# Fitting a nanobody to ribosomal protein S5 alanine N-acetyltransferase

The target was the bacterial 30S ribosomal protein S5 alanine N-acetyltransferase, an enzyme that acetylates the amino terminus of S5. The site centred on a short loop between two strands, flanked by a segment near the start of the chain and a loop between helices.

Target sequence: MFKTDNAALPDIELQTQRMILRPPKALDWGQWADVRGTNQRRLKPYEPLWAPDALSGNFFKRRLARQIRDWEQNRAQSFLMVRQTDDQLIGGVNINNICHGAAQFASLGYWVCHSVEGQGFMSEALLRIIDYCFHDLKLHRLNAACIPDNERSKALLLRNGFVEEGFAKHYLKINGRWQDHVLFGLTQEHFQETPALHHR

Starting nanobody (VHH, 119 residues): QVQLQESGGGLVQAGGSLRLSCAASGITISKNAVAWYRQTPGKQRERIAIISITGRIRYVDSVKGRFTISRDDAKNTMYLQMNSLIPEDTAVYYCNLVIEEGALEIDFWGRGTQVTVSS

This is the structural model for those sequences.
């Protein structure tokens, strides 16, 4: 079954102090490819194996089509991080594997360009996305995972209220290899009970 | 040396209007991003309006349709026109200039001007 070709990602913007978080658009390909390409050495070790055409316009179109279907089916929502001062794409946050019913949870994935690391942009974006997940999507829990020696990601998750909950052997295929992951969780109750997480 | 000076604050009744000005010296505002923030006691400073270096204008939802950010390049001054004011708009208002040095953003701040909206 194929849908008609009038589907698009929602025209939603989540604001932070310094960024707009919004779904990708077709016109984003040029900037997306530039940022991803410039950062590929730092990103590839922590992501599923990149396709040979990962930066191409055709790849971006296929990716966008999948993102549209996933959003329509309430399975995933993807956001680009756009800096308000210069309108530059600086990263992304993905809400993956949205589960309803008894679960009411999702998993977060994220990336940020190297040039803005250490300036708090990803924490600022994550806190806004967490609030969106709990308040707008009505989820109860968020999951995250990182490769054990990814100290930046582990510290980021802990700073944003996630709690280390376990370890999963060969949890995800990352850069062509099945990799162990440290597992993290954040519940809506914990987020509400931690006032420091709400002042950003 | 960059300096920012706000003016135009004061006391106003609900429903009223104010126009804030922020004069810049030591740098041309037209080449940089400019913004207005506000801060109430006990809360963090909030960015409420911005003009990006590409000229894109954004507002937070609480002020959309009521506030207008603008600039006058000939006077090197930015403005915030504030209409339909409500008591919740009571705050210290700061102008902000952002300079990019490579990928690093550097903020300059004014000293702030008080706006008080009485019911």
């Amino acid at each position: 079954m194929f849908k008609t070709d009038n589907a698009a990602l929602p025209d939603i913007e989540l604001q932070t102090q310094r960024m707009i978080l919004r779904p990708p658009k077709a016109l984003d390909w040029g900037q997306w490819a530039d940022v991803r390409g410039t950062n590929q050495r730092r990103l590839k070790p922590y992501e599923p194996l990149w396709a040979p055409d990962a930066l191409s316009g055709n790849f971006f179109k296929r990716r966008l089509a999948r993102q549209i279907r996933d959003w329509e089916q309430n399975r995933a929502q993807s956001f680009l991080m756009v800096r308000q001062t210069d309108d530059q794409l600086i990263g992304g946050v993905n809400i993956n594997n949205i589960c309803h019913g008894a679960a009411q949870f999702a998993s977060l994935g994220y990336w940020v360009c190297h040039s803005v690391e250490g300036q708090g942009f990803m924490s600022e974006a994550l806190l806004r996305i967490i609030d969106y997940c709990f308040h707008d999507l009505k989820l109860h829990r968020l999951n995250a995972a990182c490769i054990p020696d990814n100290e930046r990601s582990k510290a980021l998750l802990l700073r944003n209220g996630f709690v280390e909950e376990g370890f999963a052997k060969h949890y995800l295929k990352i850069n062509g290899r099945w990799q162990d992951h440290v597992l993290f969780g954040l519940t809506q109750e914990h987020f509400q009970e931690t006032p420091a997480l709400h002042h950003r | 040396q960059v300096q920012l000076q706000e003016s135009g604050g004061g006391l106003v009744q609900a429903g009223g209007s104010l126009r804030l000005s922020c004069a810049a010296s030591g740098i041309t505002i037209s080449k940089n991003a400019v913004a207005w923030y506000r801060q109430t006691p006990g809360k963090q400073r909030e960015r409420i309006a911005i003009i990006s270096i590409t000229g894109r204008i954004r507002y937070v939802d609480s002020v959309k349709g009521r506030f207008t950010i603008s600039r006058d390049d000939a006077k090197n001054t930015m403005y915030l026109q504030m209409n339909s004011l409500i008591p919740e708009d009571t705050a210290v208002y700061y102008c902000n200039l952002v300079i990019e040095e490579g990928a690093l953003e550097i903020d300059f701040w004014g000293r702030g001007t008080q706006v008080t909206v009485s019911s």

All structures and binding outcomes here were computed rather than measured. Residues are numbered sequentially along each chain, not by an antibody scheme.

In the starting model, all three of the binder's variable loops (CDRs) met the target's Arg83–Asp87 stretch, with CDR2 at the Asp87 end and CDR3 at the Arg83 end. Each round tested one substitution on the incumbent, the best design so far.

## The CDR3 tip and the CDR2 face

Round 1 tested A103S, which kept predicted binding about steady. Ala103, in the binder's CDR3, rested against the target's Ser115, and serine did the same. A salt bridge appeared elsewhere, between binder Arg58 and target Glu13, but brought no clear benefit. The starting design remained the incumbent.

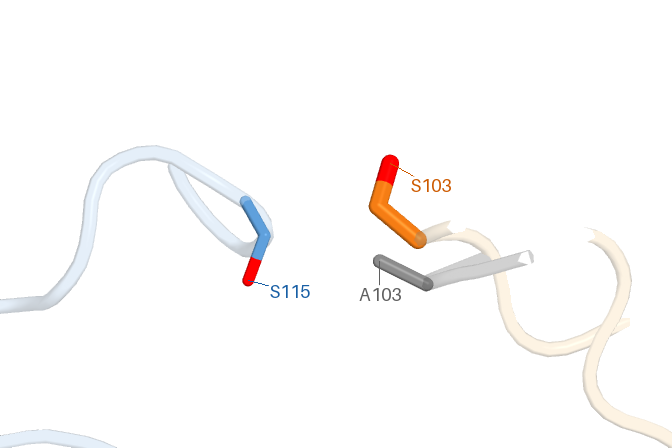
A103S is shown beside target Ser115, with the old side chain gray, the new one orange and the target blue, as in all the close-ups. Only one of the repeated predictions is pictured each time, with dashes for its possible hydrogen bonds; the text follows the consensus of the predictions, so the two can differ.

In round 2, the R56T variant was predicted to bind far less avidly than the incumbent. Arg56 of CDR2 had lain against the target's Asp87, and with threonine there was no reliable model of the complex. A short, neutral side chain was plausibly a poor replacement for a long, positive one beside a carboxylate. Arginine stayed.

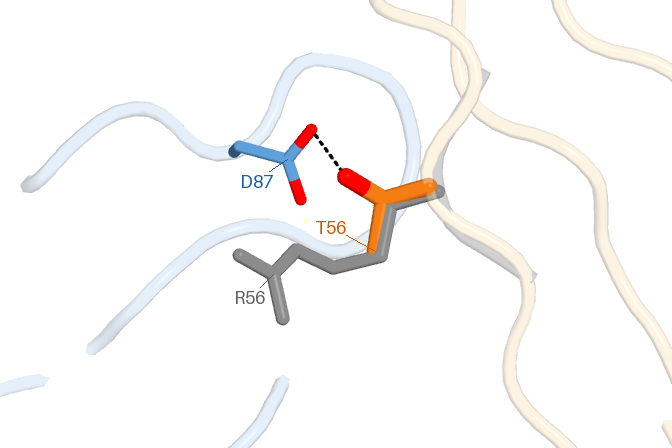
R56T is shown with the target's Asp87.

Here is what Y59D did in round 3: it sharply lowered predicted affinity. Tyr59 of CDR2 had hydrogen-bonded to the target's Gln15 through its backbone, while the variant could not be placed with confidence. Aspartate has the same backbone groups, so that contact did not explain the loss. The substitution was discarded.

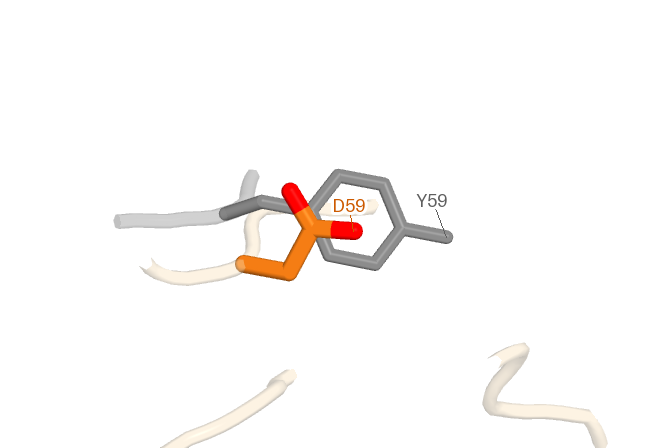
Y59D is shown with no target residue close enough to be drawn.

Round 4 set S52E against the incumbent, and modelled binding came out much weaker. The binder's Ser52 had sat against target Thr85 and hydrogen-bonded to target Asp87. Glutamate gave no trustworthy binding arrangement, perhaps because it brought extra bulk and a negative charge up to an already acidic loop. Serine was retained.

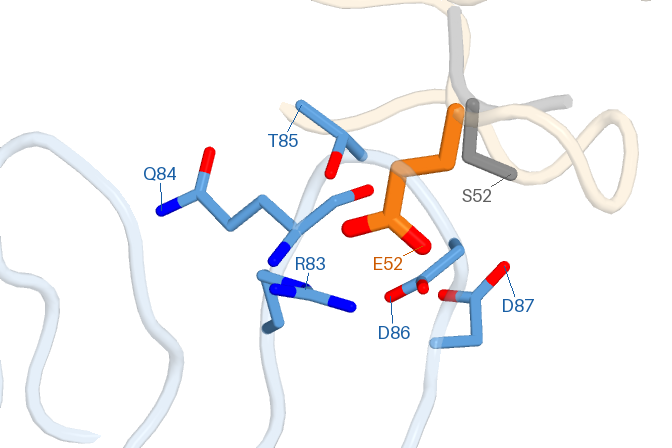
The S52E variant is laid onto the earlier design's pose, beside target Arg83, Gln84, Thr85, Asp86 and Asp87.

With I50L in place in round 5, the binder was predicted to underperform the incumbent. Ile50 of CDR2 had contacted the target's Gln84 and Thr85, whereas the leucine variant's position on the target was uncertain. The two side chains share their size and hydrophobic character, which suggested that the branching pattern mattered. Isoleucine was kept.

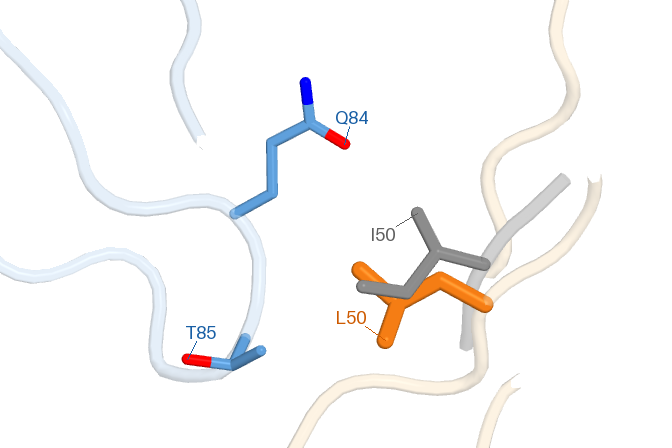
I50L is shown with target Gln84 and Thr85.

## CDR3 along the target's Ser115–Gln119 stretch

The thing to know about L104R, in round 6, was that it strengthened the predicted interaction. The binder's Leu104 had leaned on target Gln119. Arginine preserved that contact and added a hydrogen bond to the backbone of target Glu117. Its long stem can pack much as leucine does while its tip donates hydrogen bonds, a combination that probably suited this polar loop. L104R was carried forward.

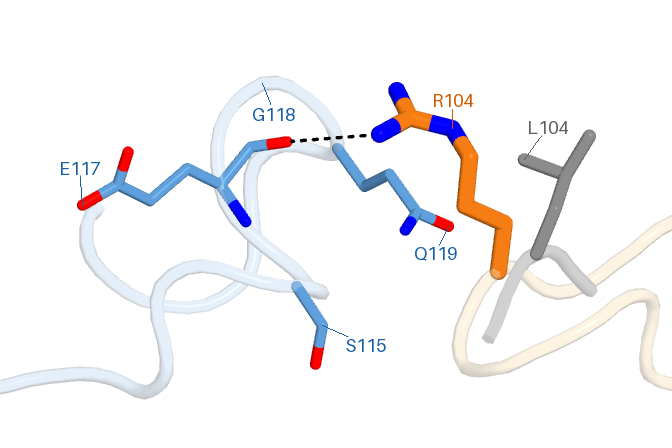
L104R is shown with target Ser115, Glu117, Gly118 and Gln119.

Round 7 repeated A103S on the new incumbent, and here too it held computed binding roughly steady. The binder's Ala103 now made a backbone hydrogen bond to target Arg83 as well as touching target Ser115. Serine kept both contacts and added a hydrogen bond to Ser115. Such a bond may gain little when it merely replaces bonds to water. The substitution was not adopted.

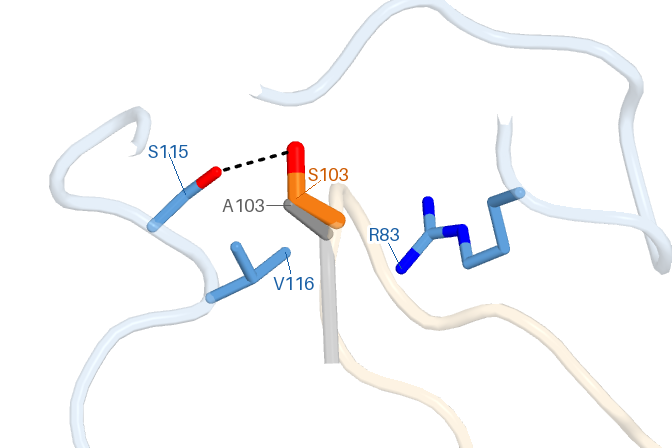
A103S is shown with target Arg83, Ser115 and Val116.

## The target's Thr85 loop and its flanks

In round 8, the A33I variant was expected to bind much less avidly than the incumbent. Ala33 of CDR1 had placed its methyl group against the target's Thr85, and no convincing complex emerged with isoleucine. The likeliest reading was that a larger, branched side chain had no room there. Alanine stayed.

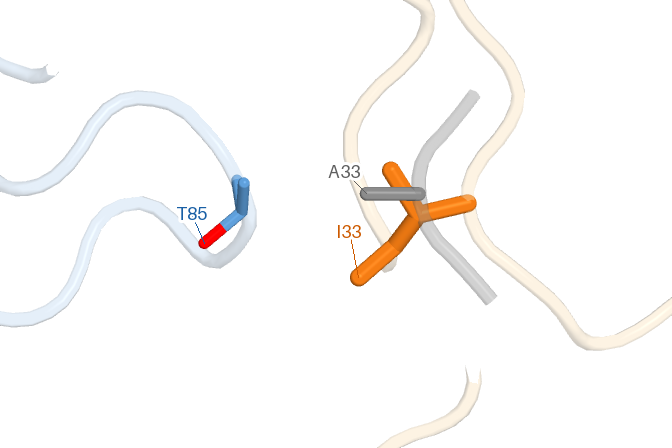
A33I is shown with the target's Thr85.

What R58L did in round 9 was lower the predicted affinity. Arg58 of CDR2 had lain across target Ile20 and Gln84 and formed a salt bridge with target Asp87. Leucine kept the packing but lost the bridge, the probable cause of the decline. A new hydrogen bond from binder Arg47 to target Gln84 and a salt bridge from binder Arg56 to target Glu13 did not make up the difference, and the incumbent stood.

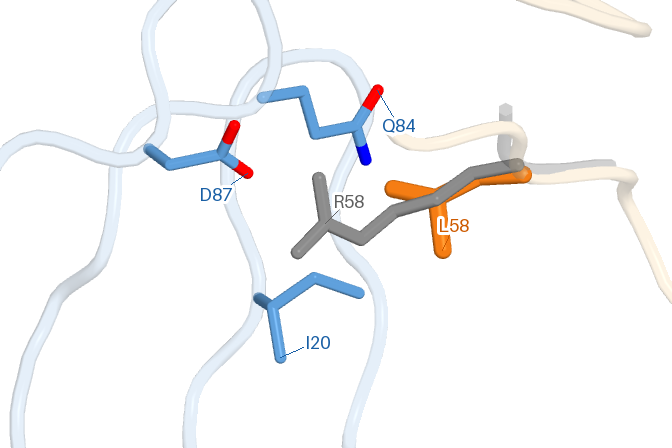
R58L is shown with target Ile20, Gln84 and Asp87.

Round 10 set A103K against the incumbent, and modelled binding came out stronger. Like alanine, the new CDR3 lysine made a backbone hydrogen bond to target Arg83 and rested on target Ser115, so the contacts did not account for the gain. Longer-range attraction to the site's acidic residues was one possibility, since neutral serine had not helped. A103K joined L104R in the incumbent.

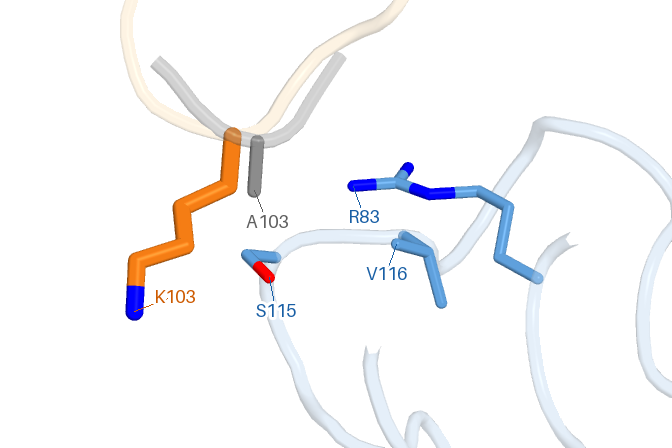
A103K is shown with target Arg83, Ser115 and Val116.

With R56S in place in round 11, the binder was expected to fall short of the incumbent. In the incumbent's model, binder Arg56 both packed against target Asp87 and formed a salt bridge with it. Serine offered only a hydrogen bond to that residue. Together with R56T, this suggested that a small hydroxyl side chain could not replace arginine's reach and charge. R56S was dropped.

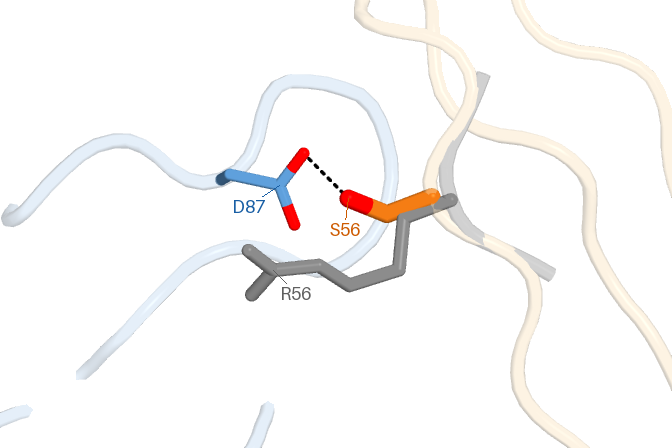
R56S is shown with the target's Asp87.

## The charged residues from Arg83 to Asp87 of the target

The thing to know about E100Q, in round 12, was that it left the predicted interaction essentially unchanged. Glu100 of CDR3 had a mixed setting: it formed a salt bridge with target Arg83 but also pressed against the like-charged target Asp86. Glutamine only grazed those two residues and target Thr85. Relief from repulsion may have been cancelled by the lost bridge and looser packing. The incumbent stayed as it was.

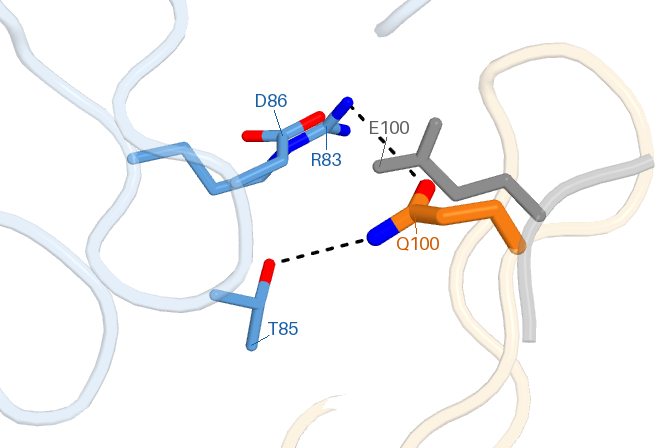
E100Q is shown with target Arg83, Thr85 and Asp86.

In round 13, E100L raised predicted binding by a large margin. Leucine also gave up the bridge to target Arg83 and removed the repulsion, but it settled against target Thr85 and Asp86. Nearby, binder Ile53 gained packing against Thr85, while binder Ile50 and Ser52 lost theirs. Because glutamine had removed the charge without benefit, the gain probably depended on leucine's nonpolar fit against the loop. The incumbent became E100L+A103K+L104R.

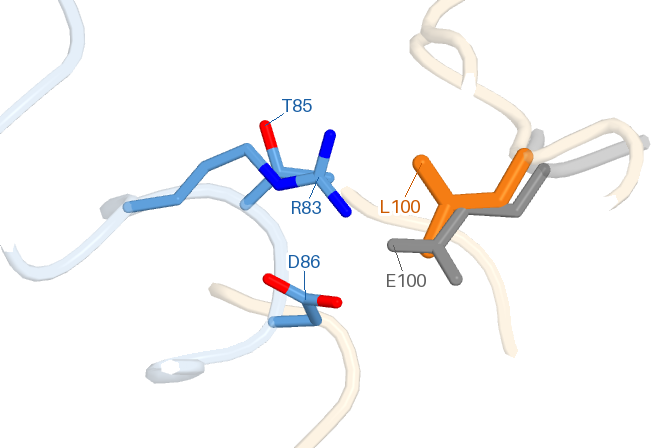
E100L is shown with target Arg83, Thr85 and Asp86.

In round 14, the E105I variant was predicted to bind far less avidly than the incumbent. Glu105 of CDR3 had nestled among target Arg83, Thr85 and Phe121, with a salt bridge to Arg83 and a hydrogen bond to Thr85. Its backbone had also hydrogen-bonded to target Gln119. Isoleucine retained only the packing against Arg83.

The losses spread through the binder: Ile53 no longer packed against target Thr85, and Lys103 and Arg104 lost their hydrogen bonds to target Arg83 and Glu117, respectively. The glutamate therefore seemed to anchor its neighbours too, and it was kept.

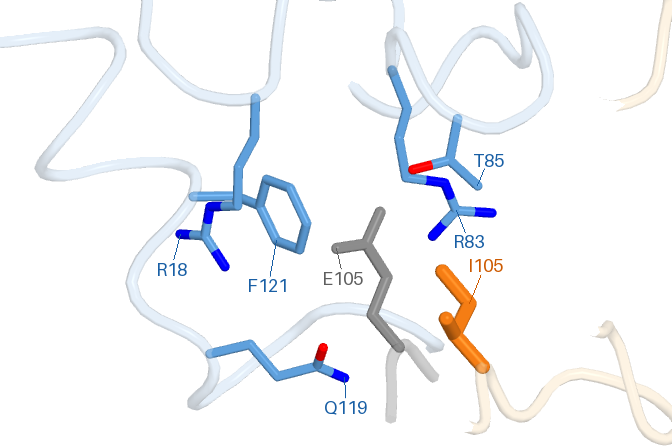
E105I is shown with target Arg18, Arg83, Thr85, Gln119 and Phe121.

Here is what R58Q did in round 15: it lowered computed affinity. Glutamine at this CDR2 position touched and hydrogen-bonded to target Gln84, but lacked arginine's contact with target Ile20 and its salt bridge to target Asp87. Both a nonpolar and a polar replacement had now lost that bridge and fared worse, pointing to the value of the positive charge. Arginine stayed.

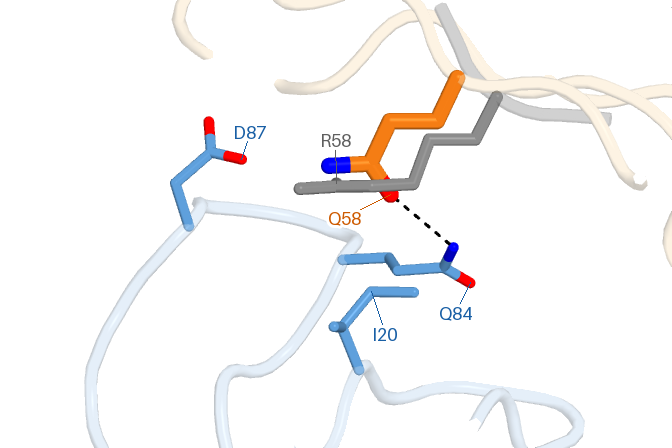
R58Q is shown with target Ile20, Gln84 and Asp87.

## The interface as a whole

The best design overall was E100L+A103K+L104R. It was predicted to bind far better than the starting nanobody, and its interface was modelled with confidence.

Final sequence: QVQLQESGGGLVQAGGSLRLSCAASGITISKNAVAWYRQTPGKQRERIAIISITGRIRYVDSVKGRFTISRDDAKNTMYLQMNSLIPEDTAVYYCNLVILEGKREIDFWGRGTQVTVSS

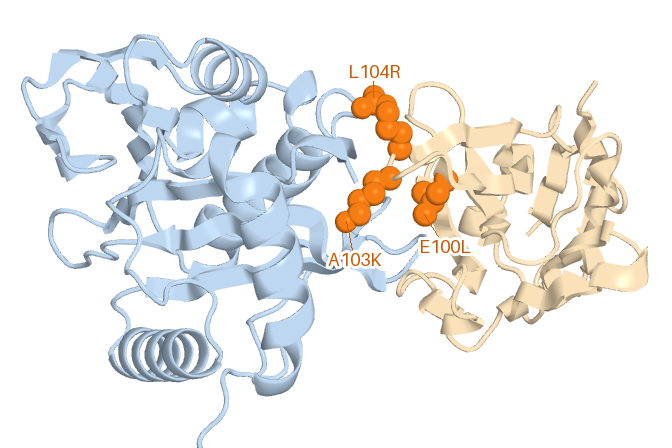
The whole final complex is shown with the target pale blue, the binder pale orange and the side chains that differ from the start as orange spheres.

The predictions favored a binder that closely surrounded the target's Thr85 loop and matched the charges at either end. Facing target Asp87, they preferred arginines at binder positions 56 and 58 and a small hydrogen-bonding serine at 52. Facing target Arg83, they preferred glutamate at binder position 105. Against the loop itself, they favored nonpolar binder side chains of particular shapes: small Ala33, branched Ile50 and Leu100. Along the target's Ser115–Gln119 stretch, long, positive side chains at binder positions 103 and 104 did best.

The changes to avoid in the binder, on these predictions, were acids at 52 or 59, extra bulk at 33, leucine at 50, neutral replacements for Arg56 or Arg58, and a hydrophobic replacement for Glu105.